Minibinder design against a Barbavirus thioredoxin domain-containing protein

Target, thioredoxin domain-containing protein from Barbavirus: MFDKVVLAGAPWCSSCKGMKDVLNSMGVEYEYIDIDTDNGAVFAQQNRIRSLPTTLFTLGNKTEVVIGSKNVQFLKEFIATFKE

Starting binder: DSPLGRKLLSKLDKKVEKESPKHVKKFYKDMKKAFKKAAKKARKEYDEEDYENILMTGYEMTLHAINELNKLPKKEALKLSKKYYNRFVNFFQ

All structures here were computed, and every effect on binding is a prediction drawn from them rather than a measurement.

Trial 1. What Ala65Tyr did to predicted binding was strengthen it. In the binder's third helix, alanine had made no steady contact, whereas tyrosine packed against and hydrogen-bonded to Asp36 in a target loop. The longer side chain probably helped by bringing both a ring and a hydroxyl within reach of that acidic residue. The change entered the baseline.

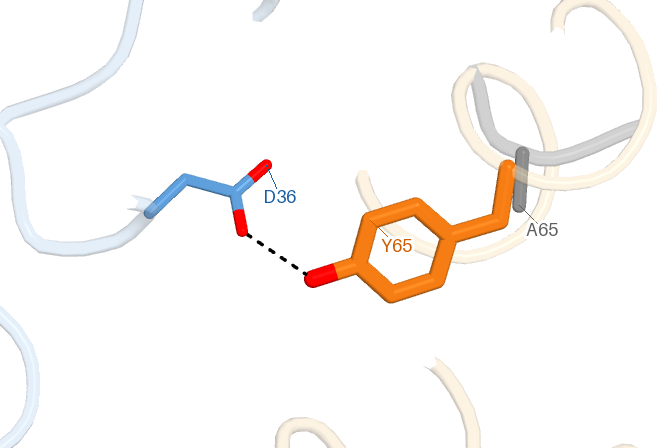
Ala65Tyr beside target Asp36, with the old side chain in gray, the new one in orange and target residues in blue. The close-ups each come from a single predicted structure, whose polar contacts are dashed; the text follows the consensus of the predictions, so the two can differ.

Trial 2. With Asp50Tyr, the binder was predicted to hold the target about as firmly as the baseline did. Also in the third helix, the aspartate had rested against target Ile67. Tyrosine kept that contact and reached target Arg50 and Ser51, while binder Asn53 also met Ile67. The wider contact brought no clear benefit, and the change was set aside.

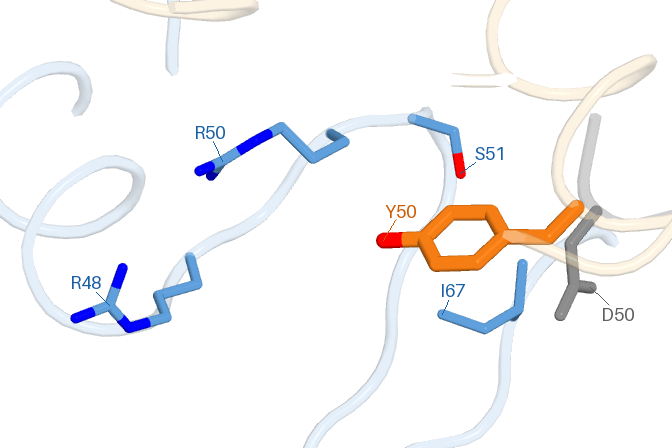
Asp50Tyr with target Arg48, Arg50, Ser51 and Ile67.

Trial 3. The predicted affinity for Gln93Thr was compromised. Either side chain allowed the binder's last residue a backbone hydrogen bond to target Arg50. Binder Phe91 gained another to that arginine, and binder Lys41 no longer sat near its like charge. These favorable-looking shifts did not explain the loss. Gln93 stayed.

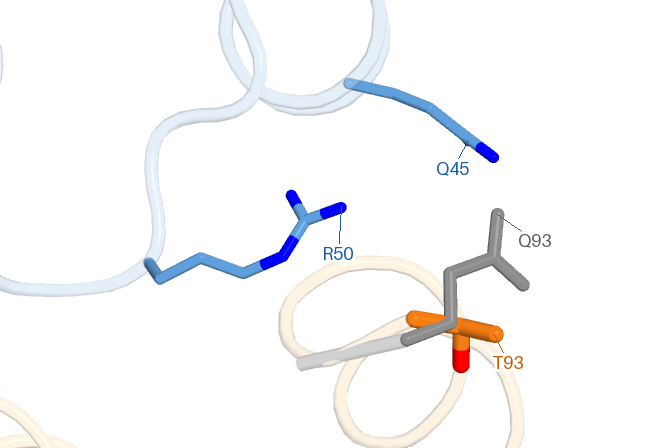
Gln93Thr with target Gln45 and Arg50.

Trial 4. Benchmarked against the baseline, the variant with Thr57Asn, Glu60Asp and Phe92Tyr ranked far lower for predicted binding. In the third helix, Asn57 kept threonine's contact and backbone hydrogen bond with target Leu52 but lost its packing on target Trp12 and Ser51. Asp60 preserved glutamate's contacts with target Trp12 and Ser14, and Tyr92, like phenylalanine, only grazed target Arg50. Binder Asn53 gained a hydrogen bond to the Leu52 backbone, but binder Asp50, Ile54 and Phe91 lost touch with target Ile67, Arg50 and Ala44, respectively. Thinner packing was a plausible cause, though no single change could be blamed. None was kept.

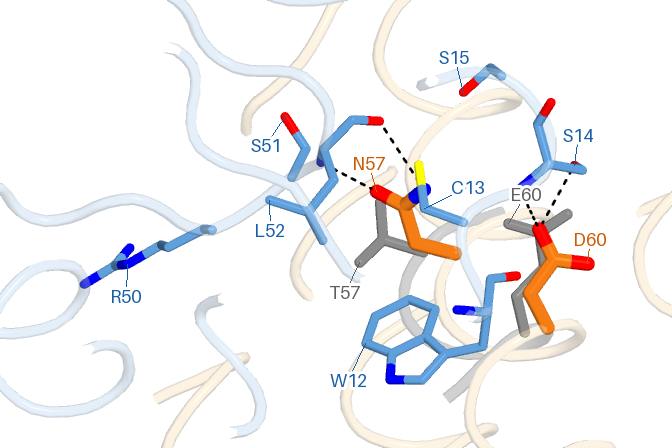
Thr57Asn and Glu60Asp with target residues including Trp12, Ser14, Ser51 and Leu52.

Trial 5. When Ala39Val, Met61Phe and His64Tyr were introduced into the baseline, predicted binding declined. Position 39, in the second helix, had no steady target contact before or after. Both new rings in the third helix lay against target Trp12, as their predecessors had, and Phe61 also reached target Ile35. The extra bulk may have fitted poorly around the tryptophan, but the contacts offered no clear cause. All were discarded.

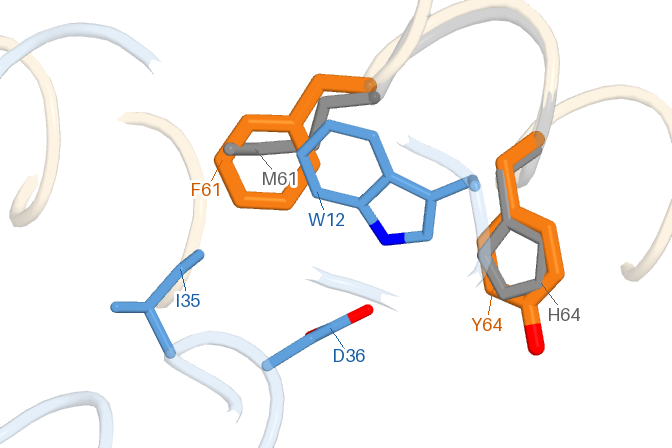
Met61Phe and His64Tyr with target Trp12, Ile35 and Asp36.

Trial 6. Checked in silico, Lys83Asn looked like a wash for predicted binding. This lysine in the fourth helix had only brushed target Asp38, and asparagine made no steady contact. Its charge apparently mattered little, perhaps because binder Arg87 already formed salt bridges with target Asp36 and Asp38. The baseline was unchanged.

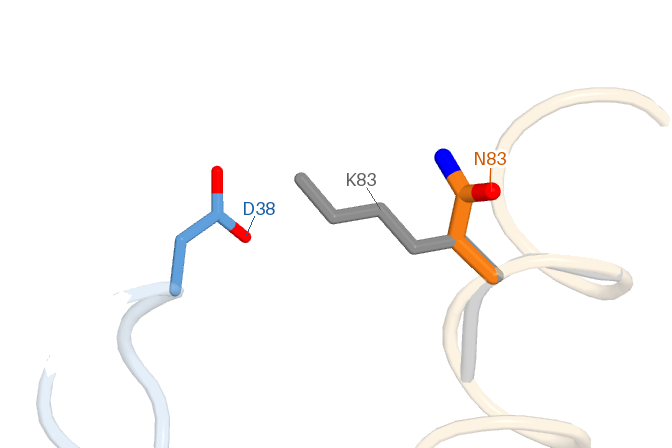
Lys83Asn near target Asp38.

Trial 7. Together, Glu49Ile, Glu60Pro and Phe91Met sharply weakened predicted binding. Ile49 in the binder gave up glutamate's salt bridge to target Lys70. Pro60 still touched target Trp12 but lost the hydrogen bonds to the side chain and backbone of target Ser14, and proline can also distort a helix. In the fourth helix, Met91 kept contact with the target loop from Ile49 to Leu52 but missed Ile35 and Ala44, which phenylalanine had reached. Binder Asp50 also left target Ile67. Any of these losses could have contributed, and the set was dropped.

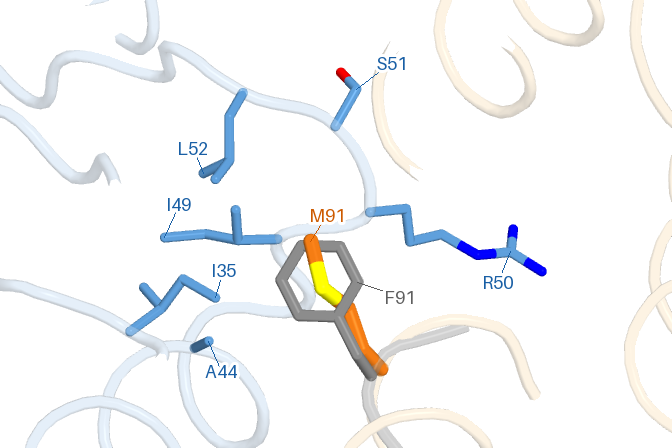
Phe91Met with target Ile35, Ala44, Ile49, Arg50, Ser51 and Leu52.

Trial 8. With Phe92Asp, the binder held the target less firmly in the prediction. Phenylalanine, at the end of the fourth helix, had scarcely touched target Arg50. Aspartate formed a salt bridge and a backbone hydrogen bond with it, and binder Glu45 added its own salt bridge. The contacts did not account for the decline, although charge pairs exposed to water often yield little, and the ring may have supported the binder's own packing. Phe92 was retained.

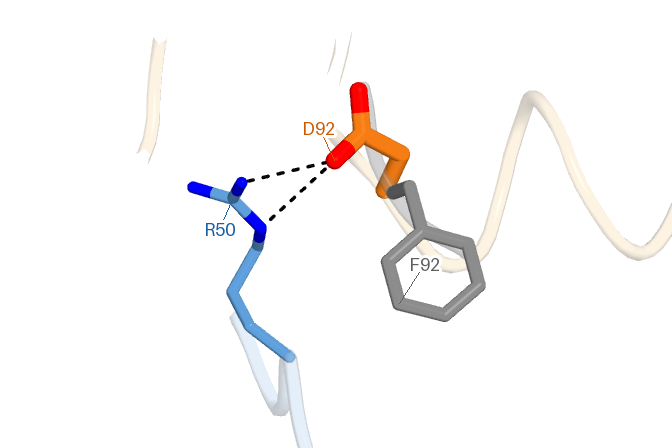
Phe92Asp beside target Arg50.

Trial 9. Modeled affinity was compromised by Met61Ala. Alanine still touched target Trp12, but a lone methyl group presumably covered less of the indole ring than methionine had. Binder Ile54 also lost its contact with target Arg50, and new hydrogen bonds from binder Asn53 to target Ser51 and the Leu52 backbone did not compensate. The change was not adopted.

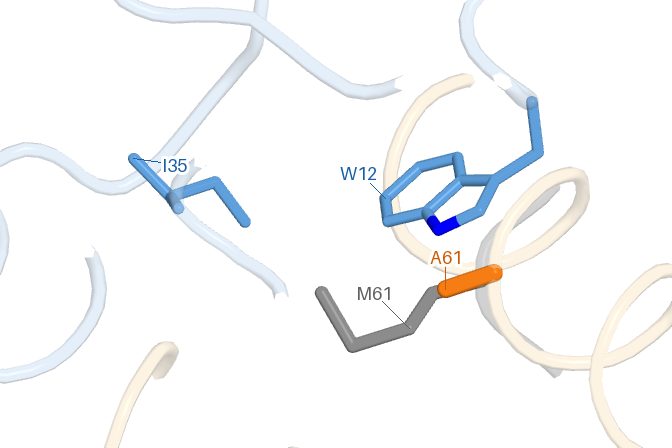
Met61Ala with target Trp12 and Ile35.

Trial 10. Set against the baseline, the Ile54Val variant ranked higher for predicted binding. This third-helix isoleucine had lain against target Arg50 and Ser51, and the shorter valine kept only Ser51. Meanwhile binder Glu45 formed a salt bridge with that arginine, and binder Asn53 packed against and hydrogen-bonded to the serine. Trimming the side chain may have let the target loop settle more comfortably. Val54 joined the baseline.

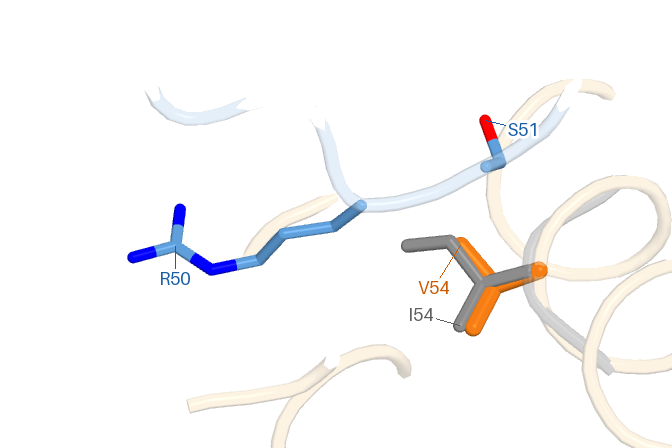
Ile54Val with target Arg50 and Ser51.

Trial 11. When Gly5Glu, Lys44Glu and Asp50Tyr were introduced together, predicted binding improved. Binder positions 5 and 44, in the first and second helices, made no steady target contact before or after. Tyr50 lay against target Ile67, as aspartate had, and the Glu45 and Asn53 contacts gained in trial 10 disappeared. An aromatic ring suits an isoleucine neighbor, but Asp50Tyr alone had been neutral on an earlier baseline. The glutamates might have altered helix stability or overall charge, so the source of the gain remained unresolved. All three changes were carried forward.

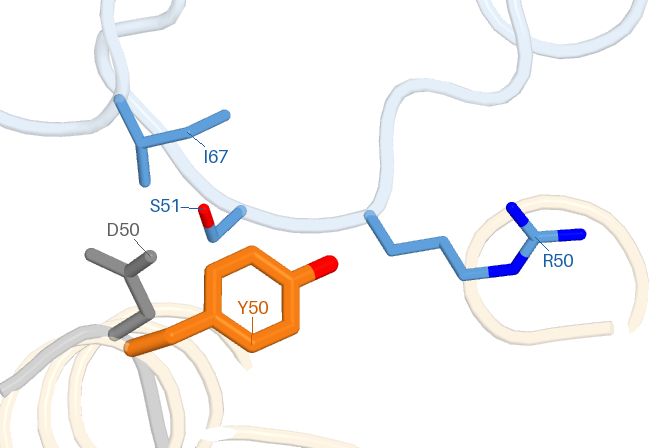
Asp50Tyr with target Arg50, Ser51 and Ile67.

Trial 12. In silico, Met31Ile looked like neither an upgrade nor a downgrade for predicted binding. Neither side chain at this second-helix position had a steady target contact, consistent with a tolerated hydrophobic swap away from the interface. Met31 stayed.

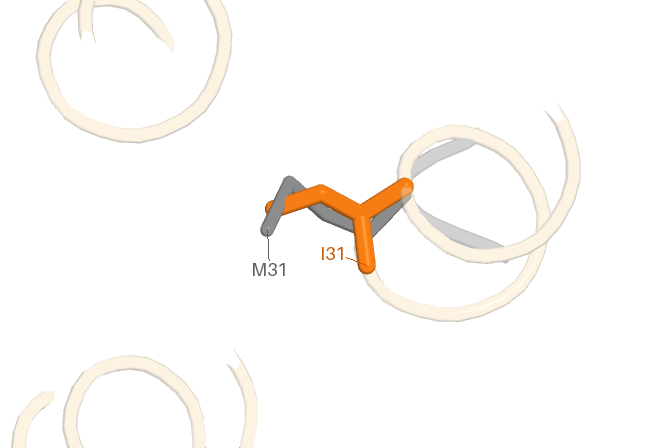
Met31Ile, with no target residue close enough to be drawn.

Trial 13. What Tyr50Phe did to predicted binding was leave it essentially as it was. Phenylalanine kept the contact with target Ile67 and also touched target Arg50. Binder Tyr46 gained packing and a hydrogen bond with that arginine, while binder Gln93 lost its backbone hydrogen bond to it. The hydroxyl at position 50 thus seemed dispensable, but the baseline kept tyrosine.

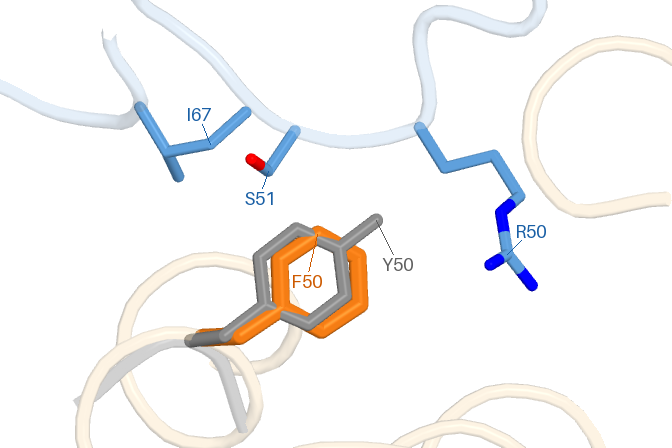
Tyr50Phe with target Arg50, Ser51 and Ile67.

Trial 14. With Met61Val, the binder was expected to hold the target about as firmly as before. Valine, like methionine, packed against target Trp12. Alongside the loss with alanine on an earlier baseline, this suggested that the site needed some hydrophobic bulk, though not methionine's full length. Met61 remained.

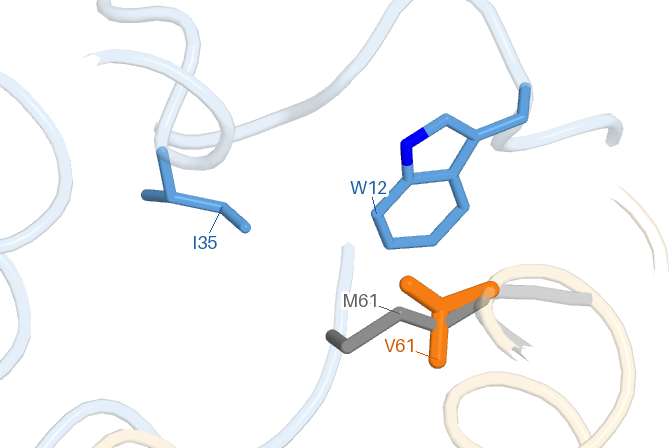
Met61Val with target Trp12 and Ile35.

Trial 15. For Val54Tyr, Phe91Gln and Phe92Trp combined, predicted affinity was compromised. Tyr54 packed against target Arg50, where valine now only skimmed Arg50 and Ser51. Gln91 touched target Ala41 and Ala44 but gave up phenylalanine's contacts with Ile35 and the loop from Ile49 to Leu52. Trp92 extended that position's reach from target Arg50 to Ile35 and Ser51, and binder Asn53 hydrogen-bonded to Ser51 and the Leu52 backbone. A polar amide replacing the ring in a largely hydrophobic site was a likely cost, though it was not tested alone. None was adopted.

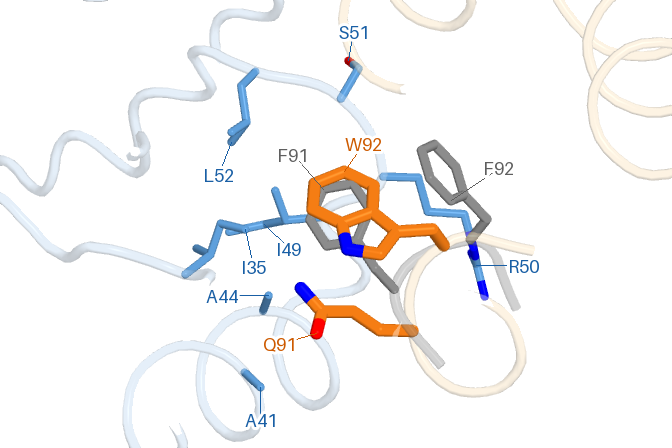
Phe91Gln and Phe92Trp with target Ile35, Ala41, Ala44 and the loop from Ile49 to Leu52.

Trial 16. Benchmarked against the baseline, the Phe91Tyr variant ranked lower for predicted binding. Tyrosine kept the contacts with target Ile35, Ala44, Ile49 and Arg50, but traded packing on Ser51 and Leu52 for a hydrogen bond to the Ser51 backbone. The hydroxyl may have displaced the ring or been costly to bury. Phe91 was retained.

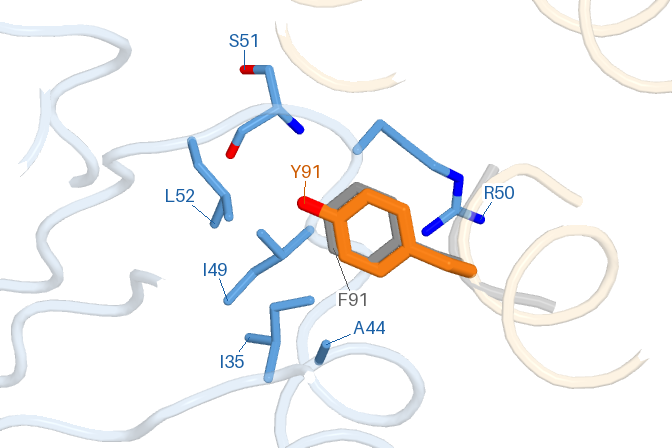
Phe91Tyr with target Ile35, Ala44, Ile49, Arg50, Ser51 and Leu52.

The best design was the baseline established in trial 11, carrying Gly5Glu, Lys44Glu, Asp50Tyr, Ile54Val and Ala65Tyr. It ranked far above the starting binder for predicted binding, and its interface was modeled with confidence.

Final binder: DSPLERKLLSKLDKKVEKESPKHVKKFYKDMKKAFKKAAKKAREEYDEEYYENVLMTGYEMTLHYINELNKLPKKEALKLSKKYYNRFVNFFQ

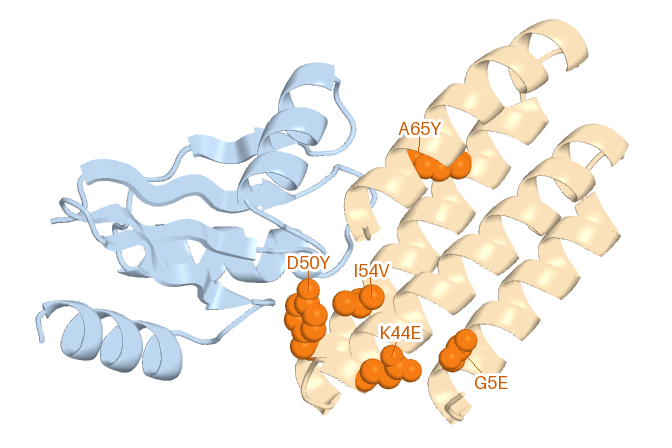
The whole final complex, with the target in pale blue, the binder in pale orange and side chains that differ from the start as orange spheres.

The predictions favored an interface carried by the binder's third and fourth helices. Phenylalanine suited binder position 91, set among target Ile35, Ala44 and the loop from Ile49 to Leu52. Target Trp12 was covered by binder Thr57, Glu60, Met61 and His64, with a medium-sized hydrophobic side chain, methionine or valine, serving at 61. Tyrosine was favored at binder position 65, facing target Asp36, and valine over isoleucine at 54. Either tyrosine or phenylalanine served at binder position 50, against target Ile67.

The best design also kept polar links from binder Glu49 to target Lys70, Thr57 to the Leu52 backbone, Glu60 to Ser14, and Arg87 to Asp36 and Asp38, although none was tested in isolation. The single changes predicted to hurt were alanine at binder position 61, tyrosine at 91, aspartate at 92 and threonine at 93. Combinations that thinned the packing at 57 or 91, or placed larger rings at 61 and 64, were also disfavored. Overall, the predictions favored preserving close hydrophobic packing, and extra hydrogen bonds or salt bridges around target Arg50 and Ser51 were no reliable route to improvement.